Side-chain changes in a nanobody against a DUF1653 domain-containing protein

The target is a DUF1653 domain-containing protein from Faecalibaculum rodentium.

Target sequence: MKRELHVGRGYKHFCGKTYIPQKVVRNADNPEQLMVVYCYPNAGEWWVRSLDEFMSEVDHDKYPYVKQKYRFECAEDEEQE

Starting nanobody, numbered sequentially along the chain: QVQLVESGGGSVQPGGSLRLSCVVSGYTSSVSVAGWFRQVPGKGLEWVSGIYIGSGDTYYADSVKGRFTISQDNAKNTVYLQMNSLKPEDTAMYYCAADAILPHRPEPVRYWGKGTQVTVSS

Modelled complex:
Amino acid sequence: MKRELHVGRGYKHFCGKTYIPQKVVRNADNPEQLMVVYCYPNAGEWWVRSLDEFMSEVDHDKYPYVKQKYRFECAEDEEQE
Amino acid sequence: QVQLVESGGGSVQPGGSLRLSCVVSGYTSSVSVAGWFRQVPGKGLEWVSGIYIGSGDTYYADSVKGRFTISQDNAKNTVYLQMNSLKPEDTAMYYCAADAILPHRPEPVRYWGKGTQVTVSS
Repeated sequence: MKRELHVGRGYKHFCGKTYIPQKVVRNADNPEQLMVVYCYPNAGEWWVRSLDEFMSEVDHDKYPYVKQKYRFECAEDEEQE
Repeated sequence: QVQLVESGGGSVQPGGSLRLSCVVSGYTSSVSVAGWFRQVPGKGLEWVSGIYIGSGDTYYADSVKGRFTISQDNAKNTVYLQMNSLKPEDTAMYYCAADAILPHRPEPVRYWGKGTQVTVSS
């Protein structure tokens, strides 16, 4: 089932921190590539990452103790099943 | 930098017990997950157990579930692996690993200890 990005909602990274996507933007160097701008509130952390990577699954070969399926999970992902 | 020092390895007979310790130093408040991997010579690394430092949630590989217990003492920045009912197949080099959430890094950074040998034999 295809996941949808919900701007403004909290997404739990598998490390335990919750990030908030703020915008989906285009990569000026590769305009077909969508990017997610996201932040960690109150810490001044701002990141950009491709939409595909943001929505991708955890590499369980590298992180075998992680139960989370996706690198970033929103509570609404479970409701969409 | 995060540094990890393991201790508690040794030789034990089948059915015996050992307790491994991993003292974490450096940017310890940045460590989100800690755990144990093991390696038998000639084989790849096998994950053993992990613990989320904040929540205290614990996880185990099926091969050790029920026999090993991971725990933490946050006041001492130490993670423990209590290994009971040890079997010869548990013989391996045991490595402590910690995933740290660092400023200006988009992914957790993994740090490794140097390892401590566990040998289970008659």

All structures are computed, and every statement about binding is a prediction drawn from them rather than a measurement.

Variant 1. The binder receives phenylalanine in place of Asp99, alanine in place of Pro106 and methionine in place of Pro108. These CDR3 residues respectively hydrogen-bond to target Tyr65, rest on target Trp47, and lie against target His13 and Phe14. Engineered into the starting design, the changes are predicted to loosen binding. No reliable complex emerges, and their effects cannot be separated. The starting design remains the incumbent, the best so far.

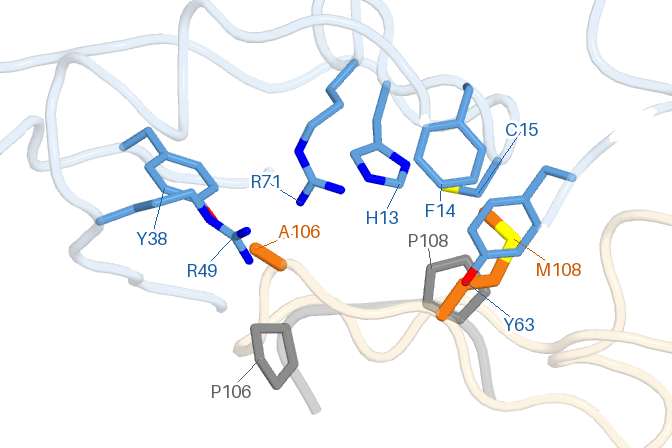
Met108 and Ala106 laid onto the earlier pose near target His13, Phe14 and Arg49, with old side chains gray, new ones orange and target residues blue. Each close-up shows one of several predicted models, with close polar atoms joined by dashes; a bond that most other predictions lack is treated as absent in the text.

Variant 2. CDR2 takes arginine in place of Tyr59, which lies against target Lys67. Here predicted binding improves, and the variant becomes the incumbent. Arg59 still meets Lys67, but also contacts target Tyr65 and hydrogen-bonds to its backbone. The reach of this long side chain apparently outweighs both the like charge of Lys67 and a lost contact between binder Arg110 and target Tyr63.

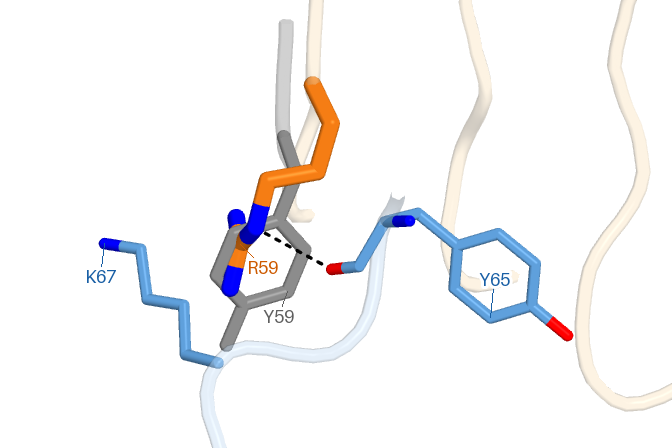
Arginine in place of Tyr59, with target Tyr65 and Lys67.

Variant 3. CDR3 carries aspartate in place of Glu107, which forms salt bridges with target Arg49 and Arg71. With this change, the binder is expected to bind more avidly, and it is carried forward. Asp107 keeps the salt bridges and adds a hydrogen bond to target His13. The shorter side chain probably seats the same charge more favorably.

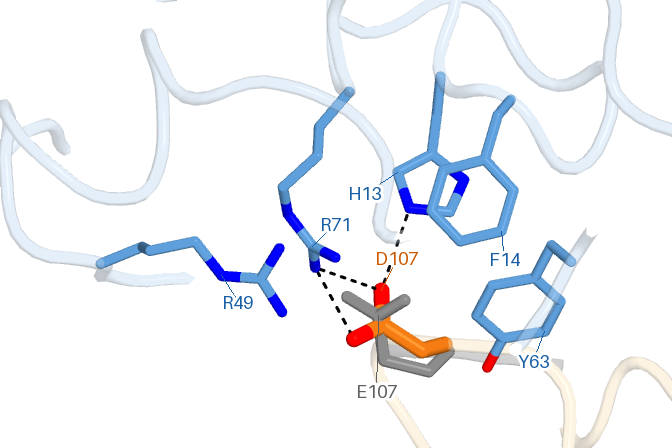
Aspartate in place of Glu107, with target His13, Arg49 and Arg71.

Variant 4. The change is valine in place of CDR3 Pro103, which only grazes target Glu45 and Trp47. Introducing it decreases predicted affinity, so the incumbent stands. Val103 contacts target His13, Tyr19, Tyr38 and Phe72, and its backbone hydrogen-bonds to target Arg49. These gains do not explain the decline, although the different partners suggest a loop rearrangement that may be costly in this background.

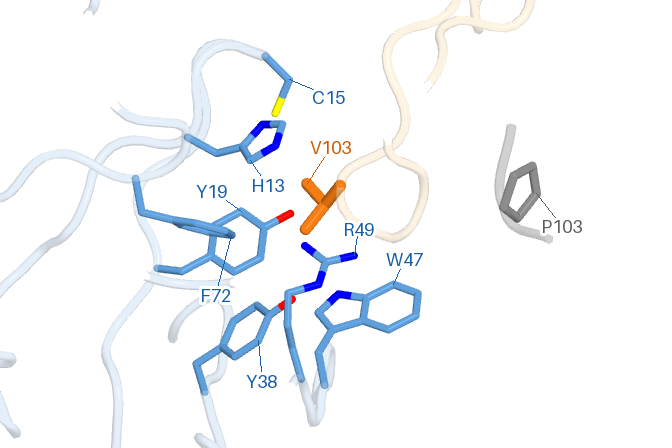
Valine in place of Pro103 near target Tyr19, Tyr38 and Arg49, with the old binder laid onto the new pose.

Variant 5. This combines alanine in place of Val33, tyrosine in place of Arg59 and glutamate in place of Asp107. Val33, in CDR1, touches target Tyr65; Arg59 meets target Tyr65 and Lys67; and Asp107 engages target His13, Arg49 and Arg71. This form of the binder is predicted to grip far less tightly and is set aside. It has no dependable pose. Undoing both earlier gains plausibly contributes, leaving the role of Ala33 unresolved.

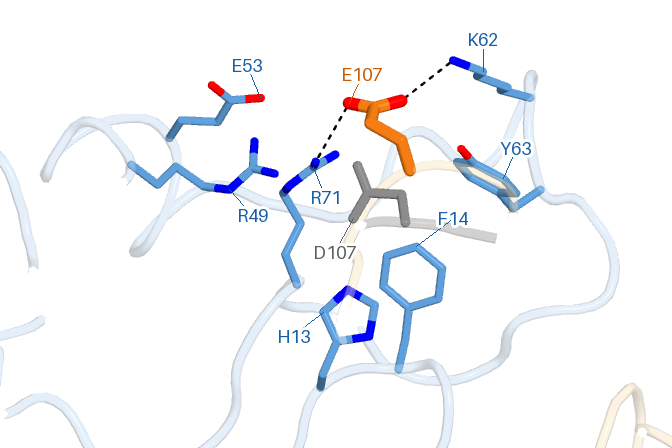
Glutamate in place of Asp107, with target His13, Arg49 and Arg71.

Variant 6. The binder has asparagine in place of Arg59, which lies along target Tyr65 and Lys67. Engineered into the incumbent, the change loosens modelled binding and is dropped. Asn59 hydrogen-bonds to the Tyr65 backbone and touches Lys67, while binder Phe37 gains contact with target Pro64. However, position 59 no longer packs against Tyr65, suggesting that arginine's length matters more than relief from charge repulsion.

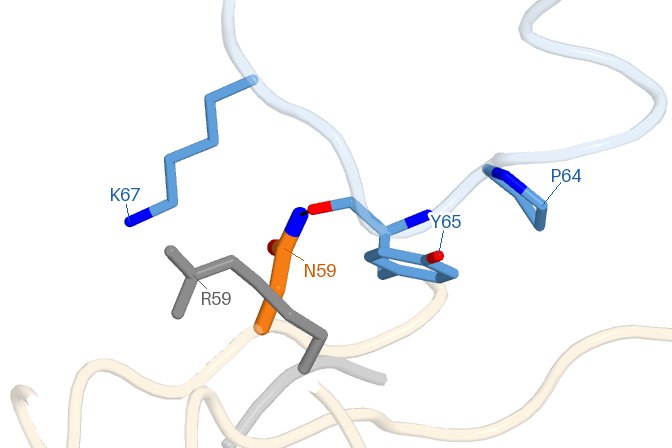
Asparagine in place of Arg59, with target Pro64, Tyr65 and Lys67.

Variant 7. CDR1 takes alanine in place of Ser32, which has no persistent target contact. The computed consequence is that binding worsens, and serine is retained. Ala32 merely brushes target Cys15. The contacts offer no explanation, though the serine hydroxyl might support the binder's own loop structure.

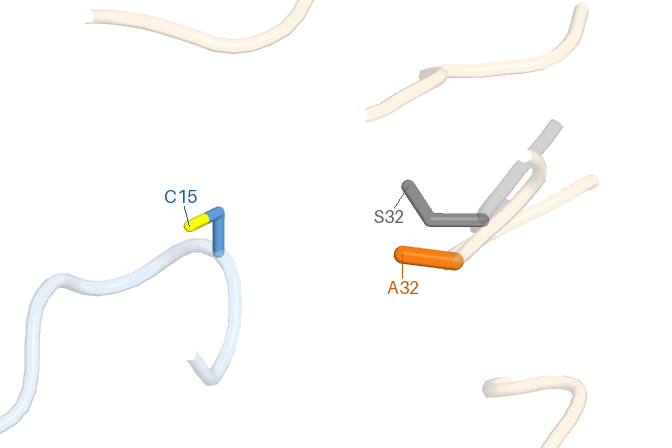
Alanine in place of Ser32, with target Cys15.

Variant 8. CDR3 carries leucine in place of Pro106, which rests on target Trp47. With this change, the binder is expected to bind about as before, and the incumbent stays. Leu106 contacts target Arg49, Arg71 and Phe72, and its backbone hydrogen-bonds to target His13. Binder Tyr52 gains contacts with target Cys15 and the Phe14 backbone, and binder Pro103 settles on target Trp47. Loss of the salt bridge from binder Asp107 to Arg49 may offset these gains.

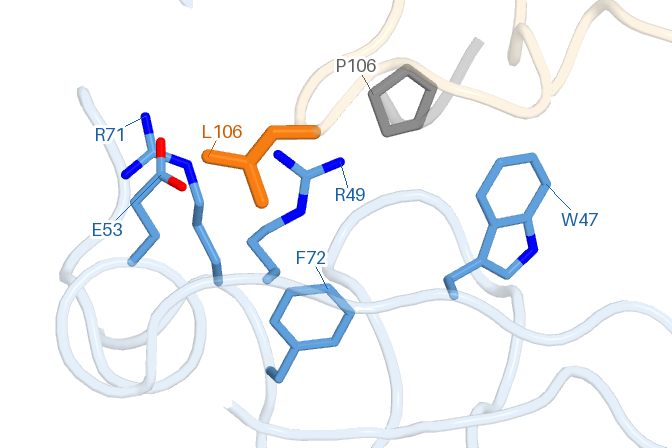
Leucine in place of Pro106, with target Trp47, Arg49, Arg71 and Phe72.

Variant 9. The change is asparagine in place of binder Asp99, a hydrogen-bond partner of target Tyr65. Introducing it sharply decreases predicted affinity, and it is discarded. The complex can no longer be modelled with confidence. Since the two side chains are nearly the same size, the carboxylate probably matters, either as an acceptor for Tyr65 or in organizing CDR3.

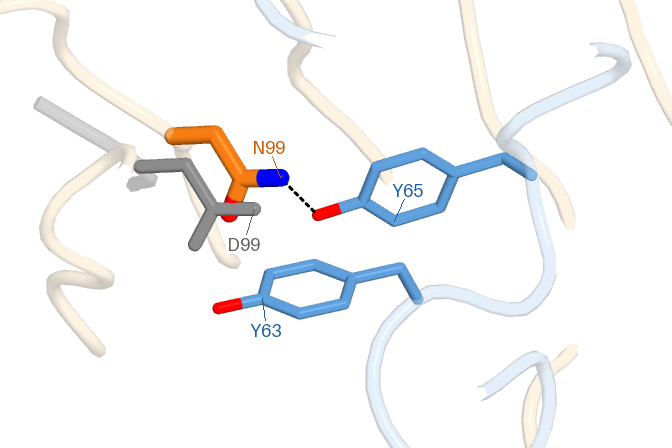
Asparagine in place of Asp99, with target Tyr63 and Tyr65.

Variant 10. This combines arginine in place of Tyr52, threonine in place of Pro103 and isoleucine in place of Pro108. Tyr52, in CDR2, contacts target Tyr65, and Pro103 skims target Glu45 and Trp47. Pro108 lies on target Phe14 and Cys15, with a backbone hydrogen bond to target Tyr63. This form is predicted to grip far less tightly and is not kept. No convincing pose results; losing an aromatic ring and the stiffness of both prolines could each contribute.

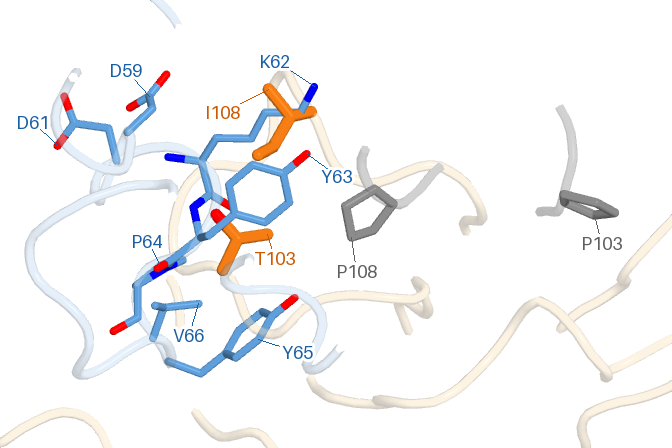
Ile108 and Thr103 laid onto the earlier pose, with target Lys62, Tyr63, Pro64 and Tyr65.

Variant 11. The binder receives tryptophan in place of Tyr52, glycine in place of Asp99 and serine in place of Pro103. The first two old residues engage target Tyr65, while Pro103 lightly touches target Glu45 and Trp47. Engineered into the incumbent, the changes greatly loosen predicted binding and are rejected. The pose is again uncertain. Removing the Asp99 carboxylate could suffice, judging from variant 9, but no change is isolated here.

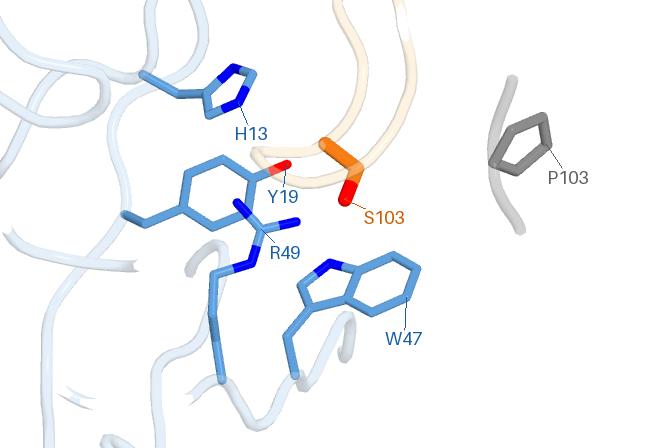
Ser103 laid onto the earlier pose, with target His13, Tyr19, Trp47 and Arg49.

Variant 12. CDR1 takes isoleucine in place of Val33, which sits against target Tyr65. In this case modelled binding worsens, so valine stays. Ile33 reaches target Cys15 as well as Tyr65, and binder Arg110 gains a hydrogen bond to Tyr65, but binder Tyr52 loses its contact there. The extra methylene may crowd a site already well filled.

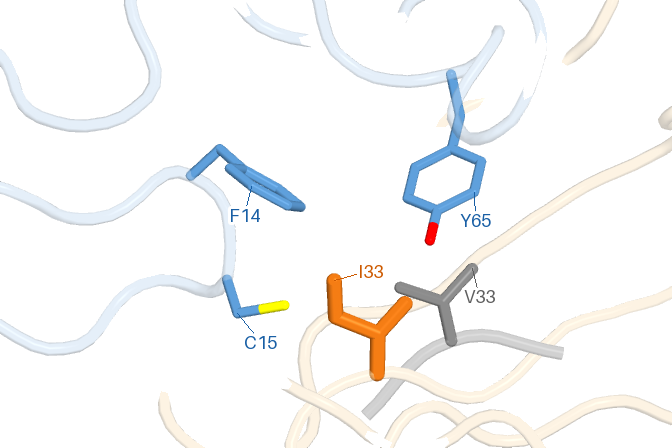
Isoleucine in place of Val33, with target Phe14, Cys15 and Tyr65.

Variant 13. CDR3 carries tyrosine in place of Ile101, glycine in place of His104 and leucine in place of Pro106. Ile101 contacts target Cys15, whereas His104 grazes target Trp47 and Pro106 rests on it. With these changes, the binder is expected to bind more avidly, and it becomes the incumbent. Tyr101 spreads across target His13, Cys15, Lys17 and Tyr19, hydrogen-bonding to the last. The Gly104 backbone hydrogen-bonds to target Tyr19, Tyr38 and Arg49. Leu106 bonds through its backbone to His13 and contacts target Arg49, Glu53 and Arg71. Binder Asp107 loses its Arg49 salt bridge but, like binder Arg110, gains contact with target Tyr63. Since Leu106 alone makes little difference, the benefit probably requires the aromatic ring, the close approach that glycine permits, or both.

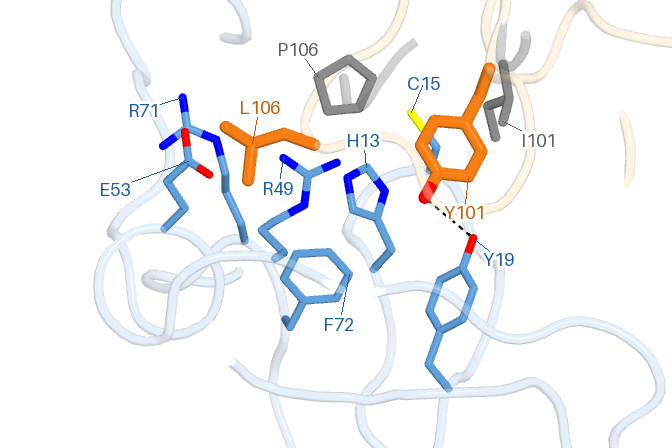
Leu106 and Tyr101 near target His13, Tyr19, Arg49 and Arg71, with the old binder laid onto the new pose.

Variant 14. The changes are threonine in place of Asp107, phenylalanine in place of Pro108 and glutamate in place of Arg110. All three old residues contact target Tyr63. Asp107 also pairs with target Arg71, Pro108 covers target Phe14 and Cys15, and Arg110 hydrogen-bonds to the target Lys62 backbone. Introducing the changes greatly decreases predicted affinity, and the incumbent stands. No credible pose remains. Charge removal, added bulk and charge reversal are all possible causes.

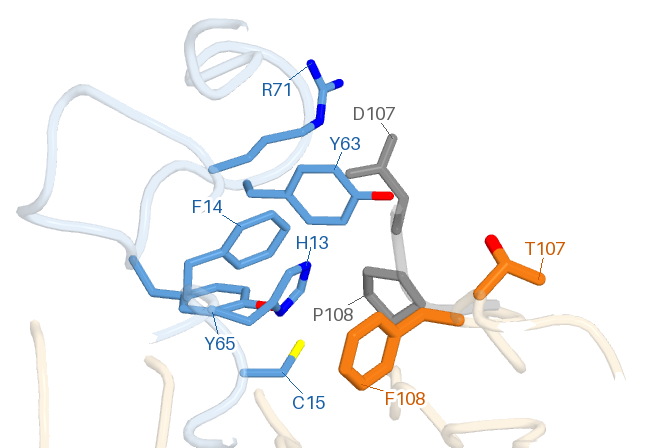
Phe108 and Thr107 laid onto the earlier pose, with target Phe14, Tyr63 and Arg71.

Variant 15. This combines asparagine in place of Ser55, tyrosine in place of Arg59 and glutamate in place of Asp99. Ser55 has no lasting target contact, Arg59 meets target Lys67 and Tyr65, including the latter's backbone, and Asp99 hydrogen-bonds to Tyr65. This form is predicted to grip far less tightly and is set aside. Asn55 stays off the target, Tyr59 lacks the backbone bond, and Glu99 keeps its bond while reaching target Tyr63. Binder Gly104 loses its bonds to target Tyr19 and Tyr38, and binder Pro108 leaves target Cys15. The longer acid may displace CDR3, although it is not tested alone.

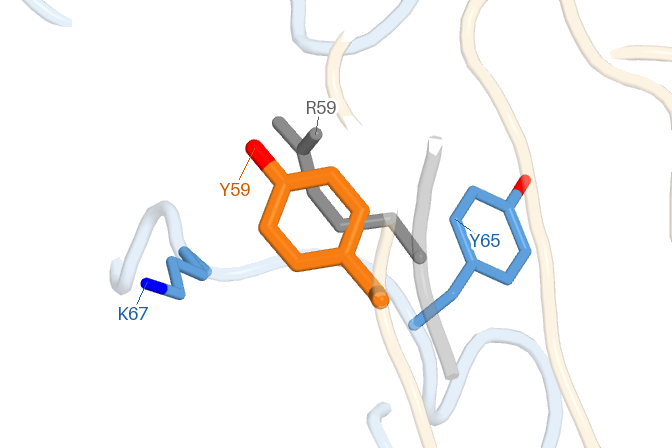
Tyrosine in place of Arg59, with target Tyr65 and Lys67.

Variant 16. The binder receives tyrosine in place of Arg59, glutamate in place of Asp99 and proline in place of Leu106. Arg59 and Asp99 both hydrogen-bond to target Tyr65, while Leu106 engages target His13, Arg49, Glu53 and Arg71. Engineered into the incumbent, the changes greatly loosen modelled binding and are dropped. The pose shifts: Tyr59 keeps only target Lys67, Glu99 spreads to target Cys15 and Tyr63, and Pro106 returns to target Trp47. Binder Tyr101 abandons target Tyr19 for bonds to target His13 and the Gly16 backbone. As in variant 15, the Tyr59 and Glu99 pair accompanies lost Tyr19 contacts, a plausible source of the decline.

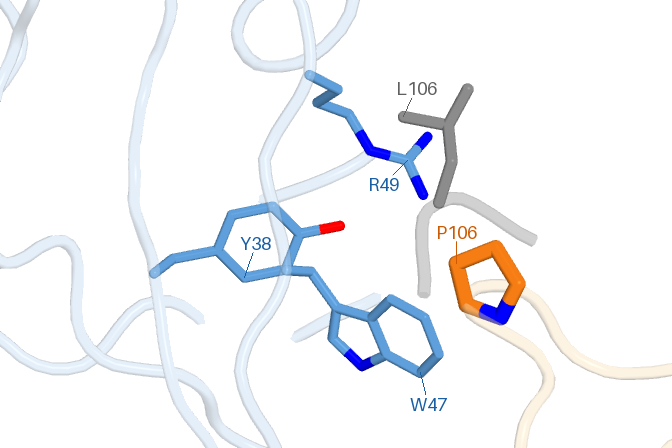
Proline in place of Leu106 near target Tyr38, Trp47 and Arg49, with the old binder laid onto the new pose.

Variant 17. CDR3 takes isoleucine in place of Tyr101, proline in place of Leu106 and glutamate in place of Asp107. Tyr101 spans target His13, Cys15, Lys17 and Tyr19, Leu106 lies by target Arg49, Glu53 and Arg71, and Asp107 meets target Tyr63 and Arg71. The predicted consequence is that binding worsens markedly, so the incumbent remains. Ile101 touches only Cys15, and Pro106, having no amide hydrogen, rests on target Trp47 without leucine's backbone bond to His13. Glu107 regains the Arg49 salt bridge, which apparently cannot compensate.

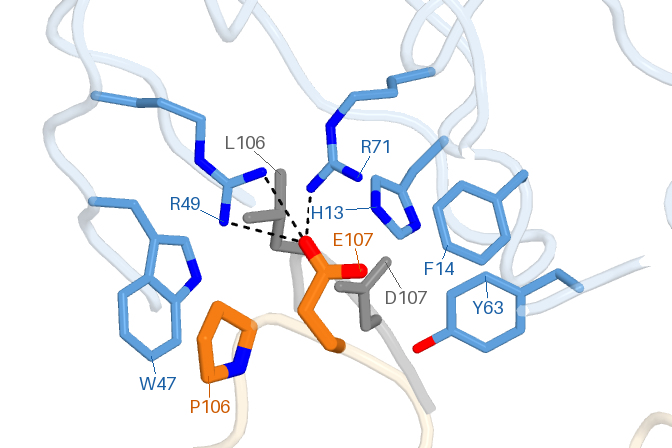
Pro106 and Glu107 near target Trp47, Arg49 and Arg71, with the old binder laid onto the new pose.

Variant 18. The binder carries isoleucine in place of Thr28, alanine in place of Gly54 and valine in place of Pro103. Neither Thr28 nor Gly54 steadily touches the target, while Pro103 now contacts target Lys17, Tyr40 and Trp47. With these changes, the binder is expected to bind more avidly, and it becomes the incumbent. Val103 keeps proline's partners, and Ile28 and Ala54 remain clear of the target, so contacts do not explain the gain. Given variant 4, valine may suit only the remodelled loop, or the other changes may be responsible.

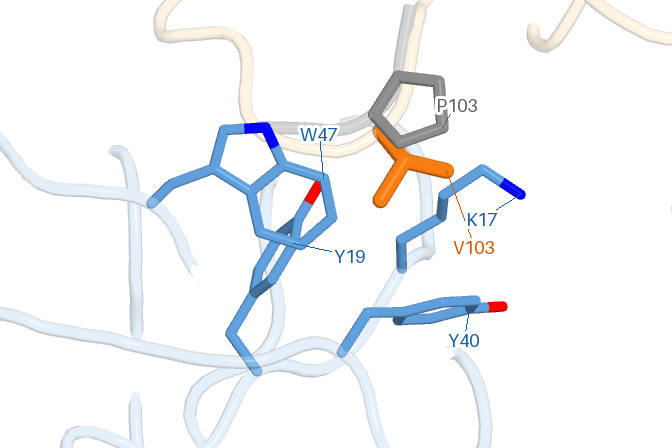
Valine in place of Pro103, with target Lys17, Tyr40 and Trp47.

Variant 19. The change is leucine in place of binder Tyr101, which lies across target His13, Cys15, Lys17 and Tyr19 and hydrogen-bonds to Tyr19. Introducing it decreases predicted affinity, and tyrosine is retained. Leu101 keeps the first three partners and gains a backbone bond to Lys17, but misses Tyr19, while binder Val103 loses Lys17. As with isoleucine, an aliphatic side chain seems unable to supply tyrosine's reach and hydroxyl.

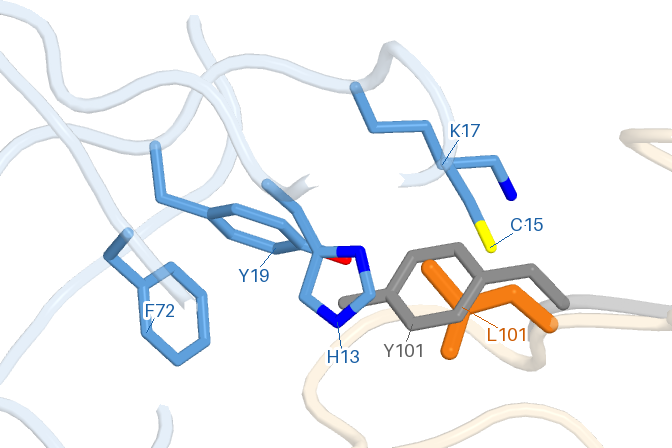
Leucine in place of Tyr101, with target His13, Cys15, Lys17 and Tyr19.

The best design overall is variant 18, which has a confidently modelled interface and is predicted to bind far better than the start. It carries Ile28, Ala54, Arg59, Tyr101, Val103, Gly104, Leu106 and Asp107.

Final sequence: QVQLVESGGGSVQPGGSLRLSCVVSGYISSVSVAGWFRQVPGKGLEWVSGIYIASGDTRYADSVKGRFTISQDNAKNTVYLQMNSLKPEDTAMYYCAADAYLVGRLDPVRYWGKGTQVTVSS

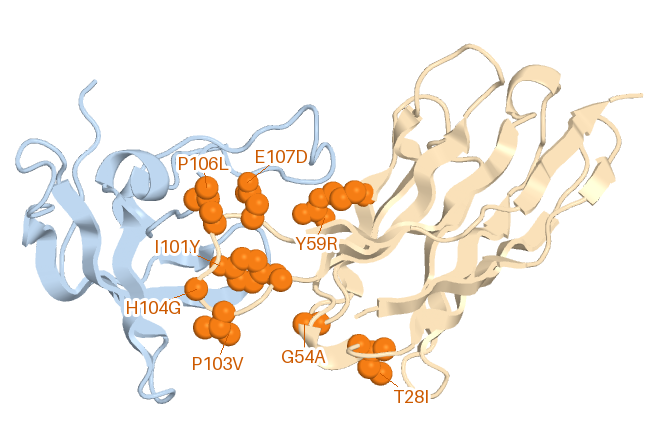
The whole final complex, with the target pale blue, the binder pale orange and side chains that differ from the start as orange spheres.

The predictions favor a binder that surrounds target Tyr65, using Val33, framework Trp47 and Tyr52 for packing, a short carboxylate at 99, and a long arginine at 59 that reaches the target backbone. On the target's His13 to Tyr19 stretch, they favor tyrosine at binder position 101. In the best design, Gly104 presents its backbone to target Tyr19, Tyr38 and Arg49, flanked by hydrophobic Val103 and Leu106, although none of these is shown to help alone. A short acid at 107 suits target Arg71, while binder Pro108 and Arg110 hold the region around target Tyr63 and are changed only in unfavorable combinations.

The predictions argue against neutralizing Asp99, lengthening the acid at 107, enlarging Val33, removing the Ser32 hydroxyl, or using tyrosine or asparagine at 59 or an aliphatic residue at 101. Extra contacts alone do not ensure better predicted binding, and a change that fares poorly by itself can appear in a better design once the surrounding loop has changed.